# Side-chain replacements in a minibinder for a cobalamin-dependent protein

The target is a cobalamin-dependent protein, or possibly one domain of it.

Target sequence: MRRGLRTSRRPAAAGGLDVVLATIASDSHTWNLIFLELLLREWGHRVVNLGPCVPDALLRGECQARRPDLVVISTVNGHGADEGARLARTLRAAPGLGTVPLVIGGKLGTGQEDPLVSARNLVDAGFSAVFGHDNGGMARFRRFVDRVGAGARC

The site is a mostly helical surface. It includes the target's aromatic and aliphatic residues W31, I34, F35, L38 and L39, with H29, T30 and N32 at one end of that stretch and E42 and W43 at the other. Target residues H133, M138, R142, R143 and D146 lie alongside. The binder is an 88-residue miniprotein that faces this surface with helices 1 and 4.

Starting binder sequence: ESERSFSLRRILLKLLERLEKEIEKQRPEMSKEQYEAQMKFVKKLQKKVRKNKSISRKSRREMRRKLSKFYPIQGLEELFDFFLDFLN

A model of the two together, with the target as the first chain:
């Protein structure tokens, strides 16, 4: 007998979100994900960390099965702008995933790309927000996550 | 503000605790010297985080040289660089 219900949320006091956390398929980094998992849990959320090297199709299937409140992509290998856009288009085309809050952050390019163009392309592909590795990105991320939690009051 | 800063230090310490657990899991694969060096490295980072102290440029170079000789825990150099961003 399993100890508890894996799908159970803590809806009462915290109003926490169910979050799916992953990288892009080409990124094998892990400690950025562990940091974000701990941070999101400290903020009161429930996190499923899919780990490194997550293929787009696997992410889609996990999101369809889990129906998270928020999907967070963290990548630091410099391919986030290109691979992220393909990932977002894949998710947004999938049944049930057209409107789920979806964000990407980290080191998204190699420094050769215009960060504003990259962010615009990612939003056009379907990301709800883009968080680069700049000052203030963590605070903006916190506020975004808080807004997702508050949006259910409408 | 104050909540954010306090929470960040706690998270960084939890991250280092996770690294300690990984080192302990890999202990049978390590020499005594490798284990002691890696635990000393973690303790040094924990102390810096608890004291909110920066890591000098000289110390960064010394620690990075030692990282290449540690038992290969995936992403250990990545983790060190990650902490440098927070400790300045």
């Amino acid at each position: 007998m399993r100890r508890g219900l894996r799908t159970s949320r803590r809806p009462a006091a915290a109003g926490g979100l169910d979050v799916v956390l992953a990288t892009i398929a080409s990124d094998s980094h892990t400690w950025n994900l562990i940091f974000l998992e701990l941070l999101l849990r400290e903020w009161g959320h429930r996190v499923v960390n899919l780990g490194p090297c997550v293929p787009d199709a696997l992410l889609r299937g996990e999101c369809q099965a889990r129906r998270p409140d928020l999907v967070v992509i963290s990548t630091v290998n410099g391919h986030g702008a290109d691979e992220g856009a393909r990932l977002a288009r894949t998710l947004r085309a999938a049944p049930g995933l057209g409107t789920v809050p979806l964000v990407i952050g980290g080191k998204l390019g190699t420094g050769q790309e215009d960060p504003l163009v990259s962010a615009r392309n990612l939003v056009d592909a379907g990301f709800s927000a883009v968080f680069g590795h700049d000052n203030g990105g963590m605070a903006r991320f916190r506020r975004f996550v808080d807004r997702v939690g508050a949006g259910a009051r409408c | 503000e104050s909540e954010r800063s306090f929470s960040l230090r706690r998270i960084l310490l939890k991250l280092l605790e996770r690294l300690e657990k990984e080192i302990e899991k890999q202990r049978p694969e390590m020499s005594k010297e490798q284990y002691e060096a890696q635990m000393k490295f973690v303790k040094k980072l924990q102390k810096k985080v608890r004291k909110n102290k920066s890591i000098s440029r000289k110390s960064r170079r010394e620690m990075r040289r030692k990282l290449s000789k540690f038992y290969p825990i995936q992403g250990l150099e990545e983790l060190f660089d990650f902490f440098l961003d927070f400790l300045n």

All structures and binding outcomes here come from computation, not measurement. Each variant is compared with the parent sequence, meaning the best design up to that point.

## Around target F35

F86L, near the end of binder helix 4, gives weaker predicted binding. Both the phenylalanine and the leucine rest against target F35, so the contact survives. A ring probably covers this aromatic neighbor better than the smaller aliphatic group does. The parent sequence keeps F86.

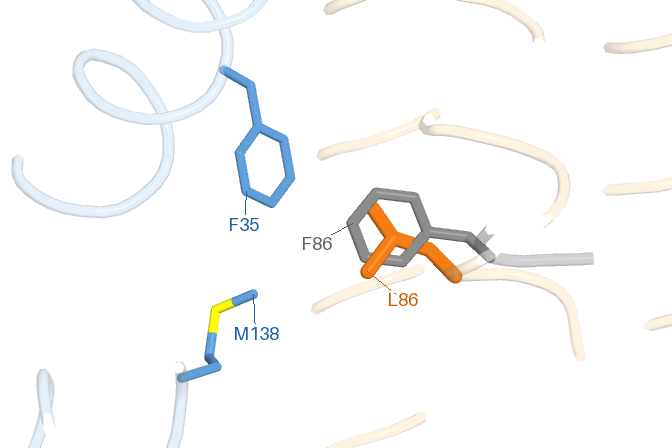
F86L beside target F35 and M138, with the old side chain in gray, the new one in orange and the target's residues in blue. In every panel, a dashed line is a polar contact in that particular model; a bond that most other predictions lack is treated as absent in the text.

I11L, in helix 1, is predicted to be strongly deleterious. The binder's isoleucine lies against target F35, L38, L39 and E42, whereas the leucine variant cannot be placed on the target with confidence. The two residues match in size and are both hydrophobic, which suggests a problem of shape. Leucine branches farther from the backbone, where there may be little room. I11 stays.

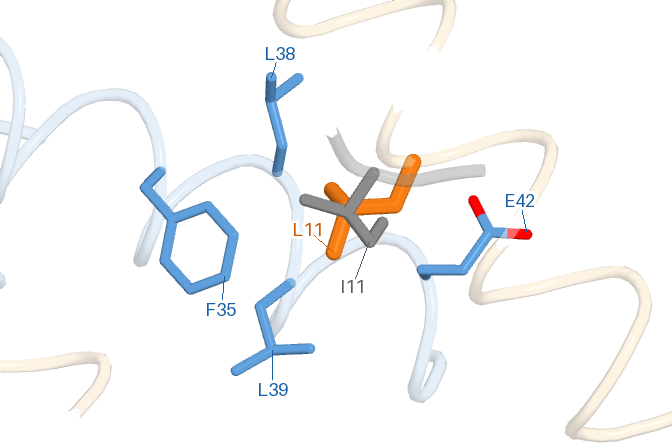
I11L with target F35, L38, L39 and E42.

## Around target W31

F82L, in helix 4, is superior by the score. The phenylalanine contacts target F35, while the leucine settles against target W31, and binder E78 gains a hydrogen bond to the backbone of target N32. The smaller hydrophobic side chain may let this part of the helix sit more comfortably by the tryptophan. F82L enters the parent sequence.

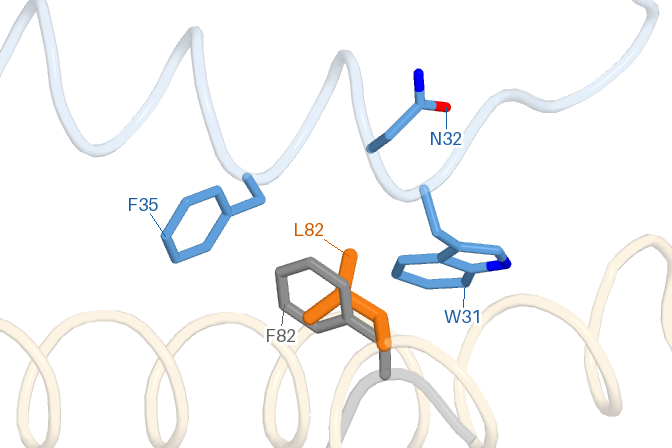
F82L with target W31, N32 and F35.

L79V, about a turn earlier in the same helix, brings a predicted gain. Valine keeps the contact that leucine makes with target W31. Two hydrogen bonds disappear, one from the backbone of binder Q74 to target W31 and one from binder E78 to the backbone of target N32. The contacts do not explain the gain, although a shorter side chain might allow a closer fit. The parent sequence now carries L79V+F82L.

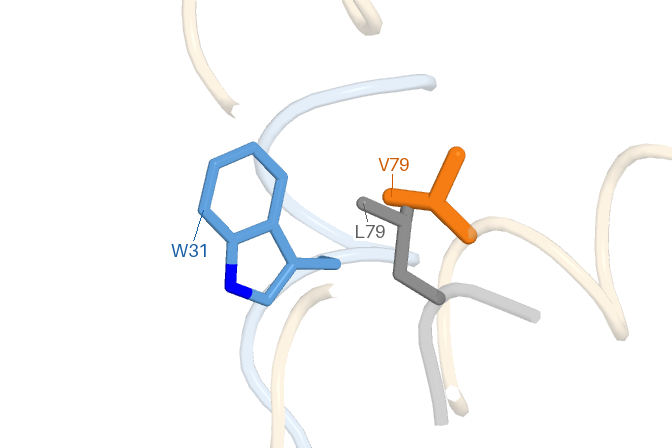
L79V next to target W31.

With R18D, in helix 1, predicted binding is much weaker. The arginine lies along target W31 and I34, and the aspartate variant has no reliable binding pose. Arginine's long aliphatic stem and flat guanidinium group suit an indole ring. Aspartate probably falls short of the ring and leaves a negative charge by a nonpolar surface. R18 is retained.

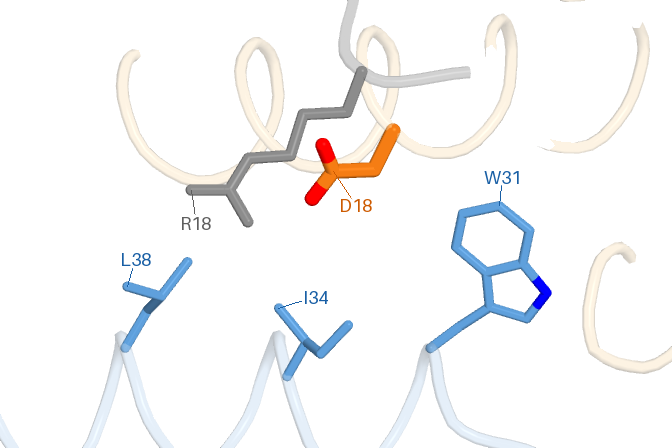
R18D with target W31, I34 and L38.

## Helix 1 opposite target L38 and L39

I11M is inferior by the score. Methionine reaches the same target residues as isoleucine: F35, L38, L39 and E42. The list of contacts therefore offers no explanation. Taken with I11L, the result suggests that bulk far from the backbone is unwelcome here, and that flexible methionine copes with this better than leucine. The replacement is dropped.

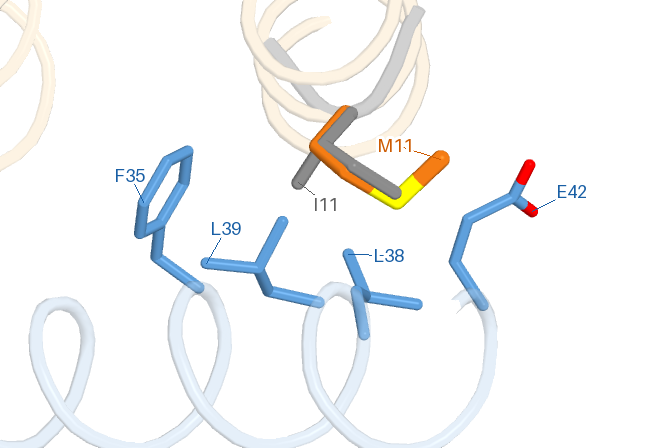
I11M among target F35, L38, L39 and E42.

## Target residues 28 to 31 and their surroundings

E78M, in helix 4, produces a large predicted loss. In the current parent sequence, the glutamate rests on target H29 and W31 and forms hydrogen bonds to the backbone of target T30 and W31. Methionine only grazes target V76, and the binder shifts. Binder L82 leaves target N32, binder F86 leaves target F35, and the salt bridge from binder D85 to target K107 breaks. The carboxylate appears to anchor helix 4 by accepting backbone hydrogen bonds, a job for which a thioether is poorly suited. E78 remains.

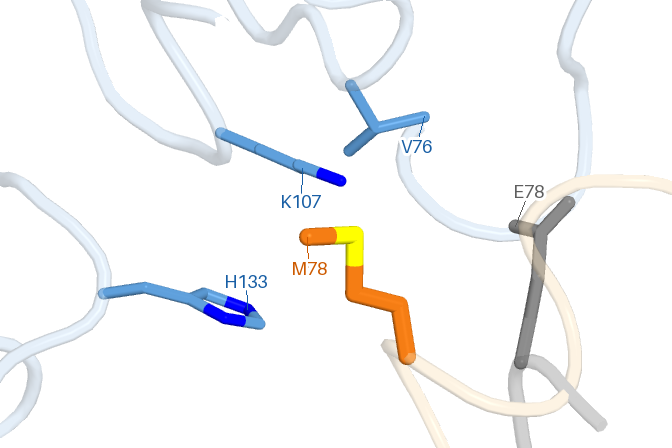
E78M with target V76, K107 and H133, the old binder being overlaid on the new pose.

L19V, in helix 1, is predicted to be deleterious. Valine still touches target W31, as leucine does, and binder L76 joins it there. Binder E78, however, gives up target H29 and its hydrogen bonds to the backbone of T30 and W31, turning instead to target V76 and a salt bridge with K107. The shorter side chain may change the fit around the tryptophan enough to dislodge that anchor. The parent sequence keeps L19.

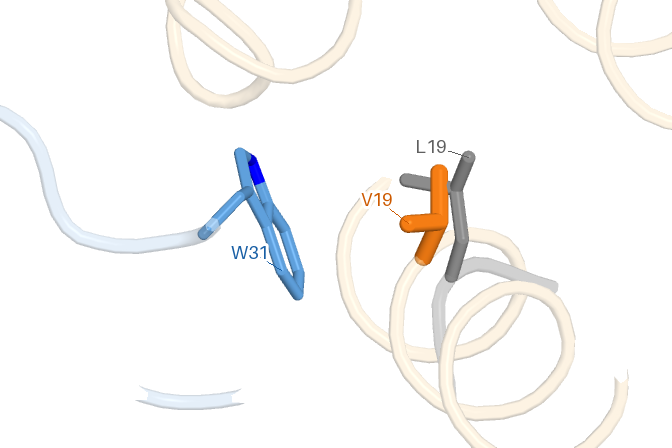
L19V next to target W31.

L19H is far inferior by the score. Leucine's contact with target W31 gives way to a complex too uncertain to interpret. Histidine is polar and planar, and may fit poorly in this hydrophobic spot. Both replacements at position 19 point to a need for leucine's combination of reach and nonpolar character, and it is again retained.

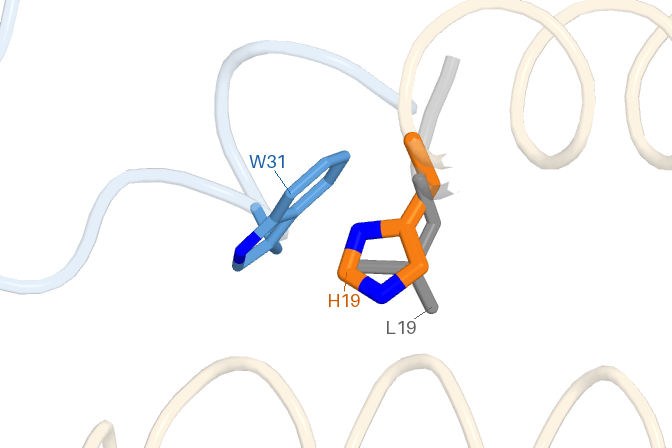
L19H next to target W31.

Predicted binding falls sharply with Q74M, in helix 4. The glutamine only brushes target S28, and the methionine makes similarly marginal contact with H29, T30 and W31. Binder K14 picks up target L38 but loses its salt bridge to target E42, and binder D85 loses its salt bridge to target K107. The local contacts hardly account for so large an effect, which may come from a wider disturbance of the interface. Q74 is kept.

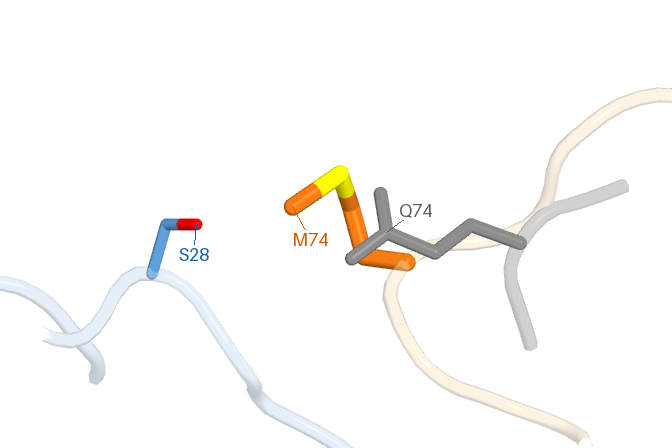
Q74M near target S28.

## The end of helix 4

D85P is predicted to be highly deleterious. The aspartate forms a salt bridge with target K107, while the proline makes no consistent contact with the target. Proline removes the charge and also lacks the backbone NH needed for helical hydrogen bonding, so it may distort the turn that carries binder F86. This variant cannot separate the two effects. D85 stays in the parent sequence.

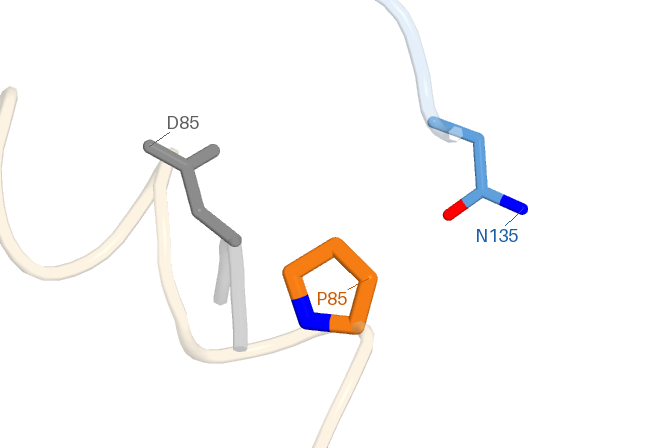
D85P near target N135, with the old binder superimposed on the new pose.

## Helix 1 along target residues 31 to 43

L15Y leads to much weaker predicted binding. The leucine sits in the middle of the hydrophobic patch, against target W31, I34, F35 and L38. With tyrosine, no dependable pose emerges. A large, rigid ring tipped with a hydroxyl is probably too much for a position so closely surrounded by nonpolar groups. L15 is preserved.

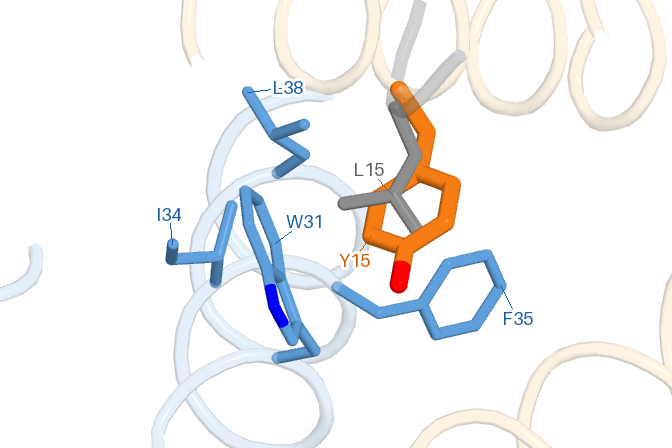
L15Y among target W31, I34, F35 and L38.

S7A is predicted to be neutral. The serine makes only glancing contact with target E42 and W43, and the alanine has no persistent partner. Binder I11 also loses touch with target L38, at no evident cost. The hydroxyl seems to contribute little in this parent sequence, which keeps S7 for lack of any improvement.

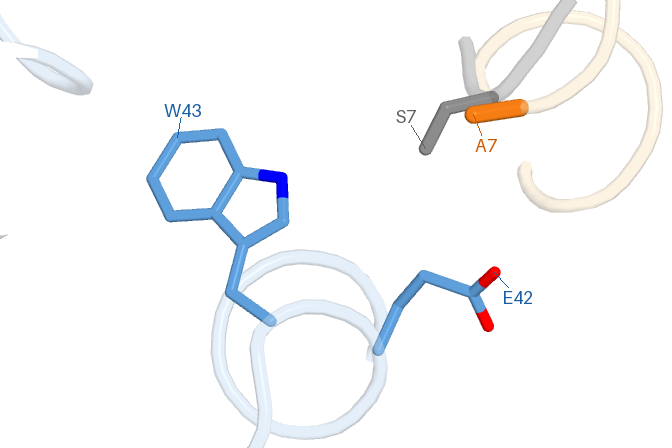
S7A near target E42 and W43.

For I11A, predicted binding is stronger. Alanine retains isoleucine's contacts with target L38 and L39 and gives up F35 and E42. Nearby, binder S7 gains a hydrogen bond to target W43, binder R10 comes to lie against target E42, and binder R4 reaches target R142. The salt bridge between binder D85 and target K107 is lost.

A methyl group plausibly lets the start of helix 1 approach the target more closely. This reading also fits the losses with leucine and methionine, which both place bulk farther out. I11A is adopted, making the parent sequence I11A+L79V+F82L.

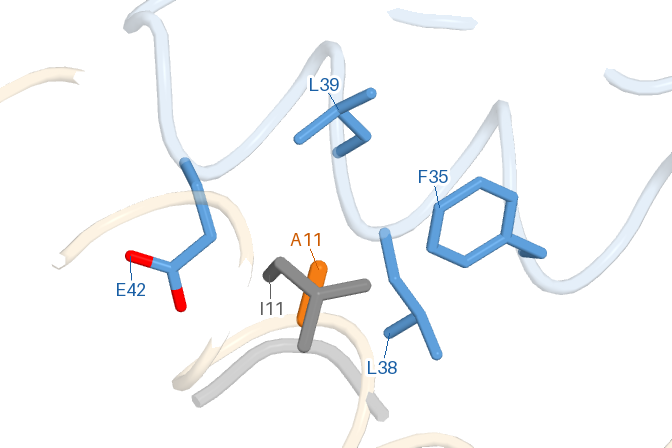
I11A with target F35, L38, L39 and E42.

## Helix 4 and the loop before it

P72E, in the binder loop leading into helix 4, gives a large predicted loss. Neither residue contacts the target consistently, yet the binder moves. The backbone of binder Q74 forms hydrogen bonds with the backbone of target T30 and W31, and binder L76 meets W31. Meanwhile binder E78 loses target H29 and its hydrogen bond to T30, and binder R4 leaves target R142. Proline's rigidity may hold the loop in a shape that positions helix 4, a role the new contacts do not seem to replace. P72 is retained.

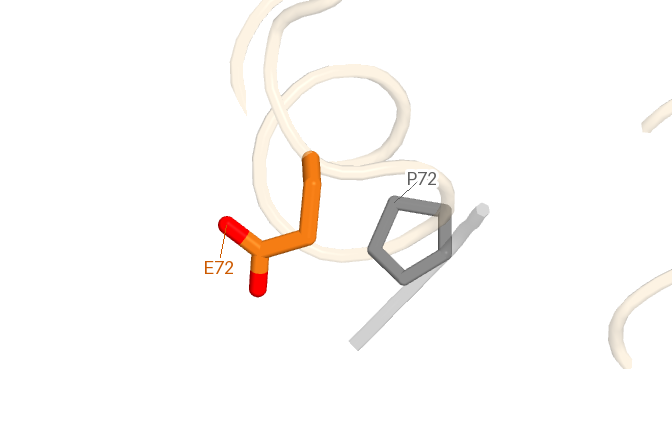
P72E with the old binder overlaid on the new pose and no target residue near enough to be drawn.

L82A, in helix 4, is markedly inferior by the score. The leucine lies against target W31 and N32, whereas the alanine has no lasting contact with the target. Binder E78 again loses target H29 and the backbone of T30 and W31, moving toward target V76. Binder I73 and Q74 pick up target W31 and H29, respectively. Together with F82L, this suggests that position 82 needs an intermediate size, with phenylalanine too bulky and alanine too small to support the packing. L82 stays.

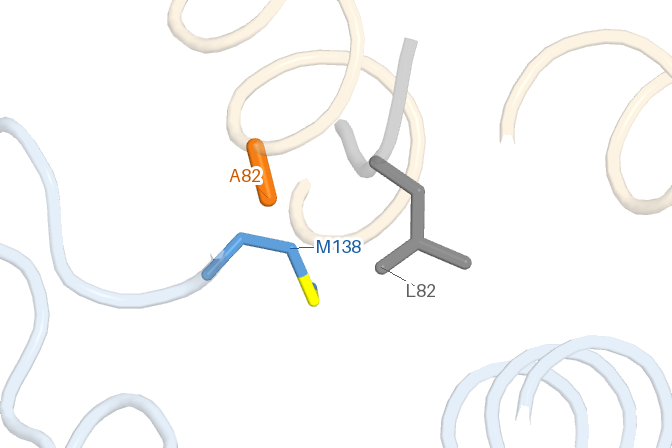
L82A near target M138, with the old binder superimposed on the new pose.

## The resulting complex

The best design overall is I11A+L79V+F82L. It is far superior to the starting design by the score, and its interface is predicted with confidence.

Final binder sequence: ESERSFSLRRALLKLLERLEKEIEKQRPEMSKEQYEAQMKFVKKLQKKVRKNKSISRKSRREMRRKLSKFYPIQGLEEVFDLFLDFLN

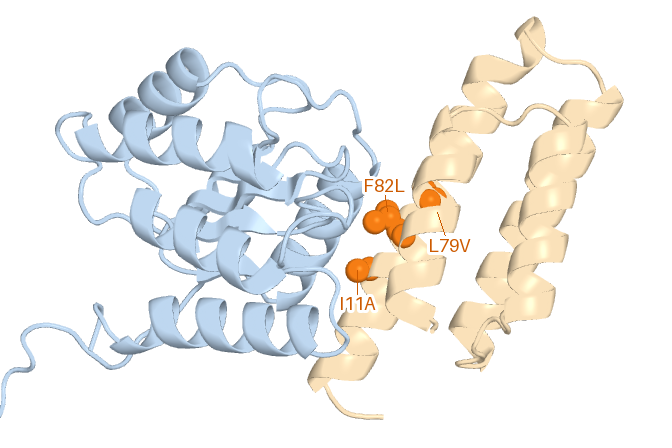
The whole final complex, with the target in pale blue, the binder in pale orange and the side chains of I11A, L79V and F82L as orange spheres.

## What this target wants from a binder

The predictions favor a close hydrophobic fit around target W31 and F35. Binder L15 sits at the center, with R18, L19, V79 and L82 gathered around W31, and F86 against F35 and M138. Position 18 does better with a long arginine than with aspartate, positions 15 and 19 with leucine, and position 86 with an aromatic ring. Modest trimming is favored at 79 and 82, to valine and leucine, while position 11, facing target L38 and L39, does best with alanine.

The main polar anchor appears to be binder E78, whose carboxylate meets the backbone of target T30 and W31. In the final model, binder R10 and K14 also pair with target E42, R4 pairs with target D146, and S7 forms a hydrogen bond to target W43, although the contributions of these edge contacts are not isolated. The predictions also favor keeping P72 and Q74, despite their scant direct contact with the target.

They disfavor longer-reaching side chains at 11, tyrosine at 15, a shorter or polar residue at 19, alanine at 82 and proline at 85. Replacements that pull E78 away from the target backbone fare poorly in these models, even when new contacts form elsewhere.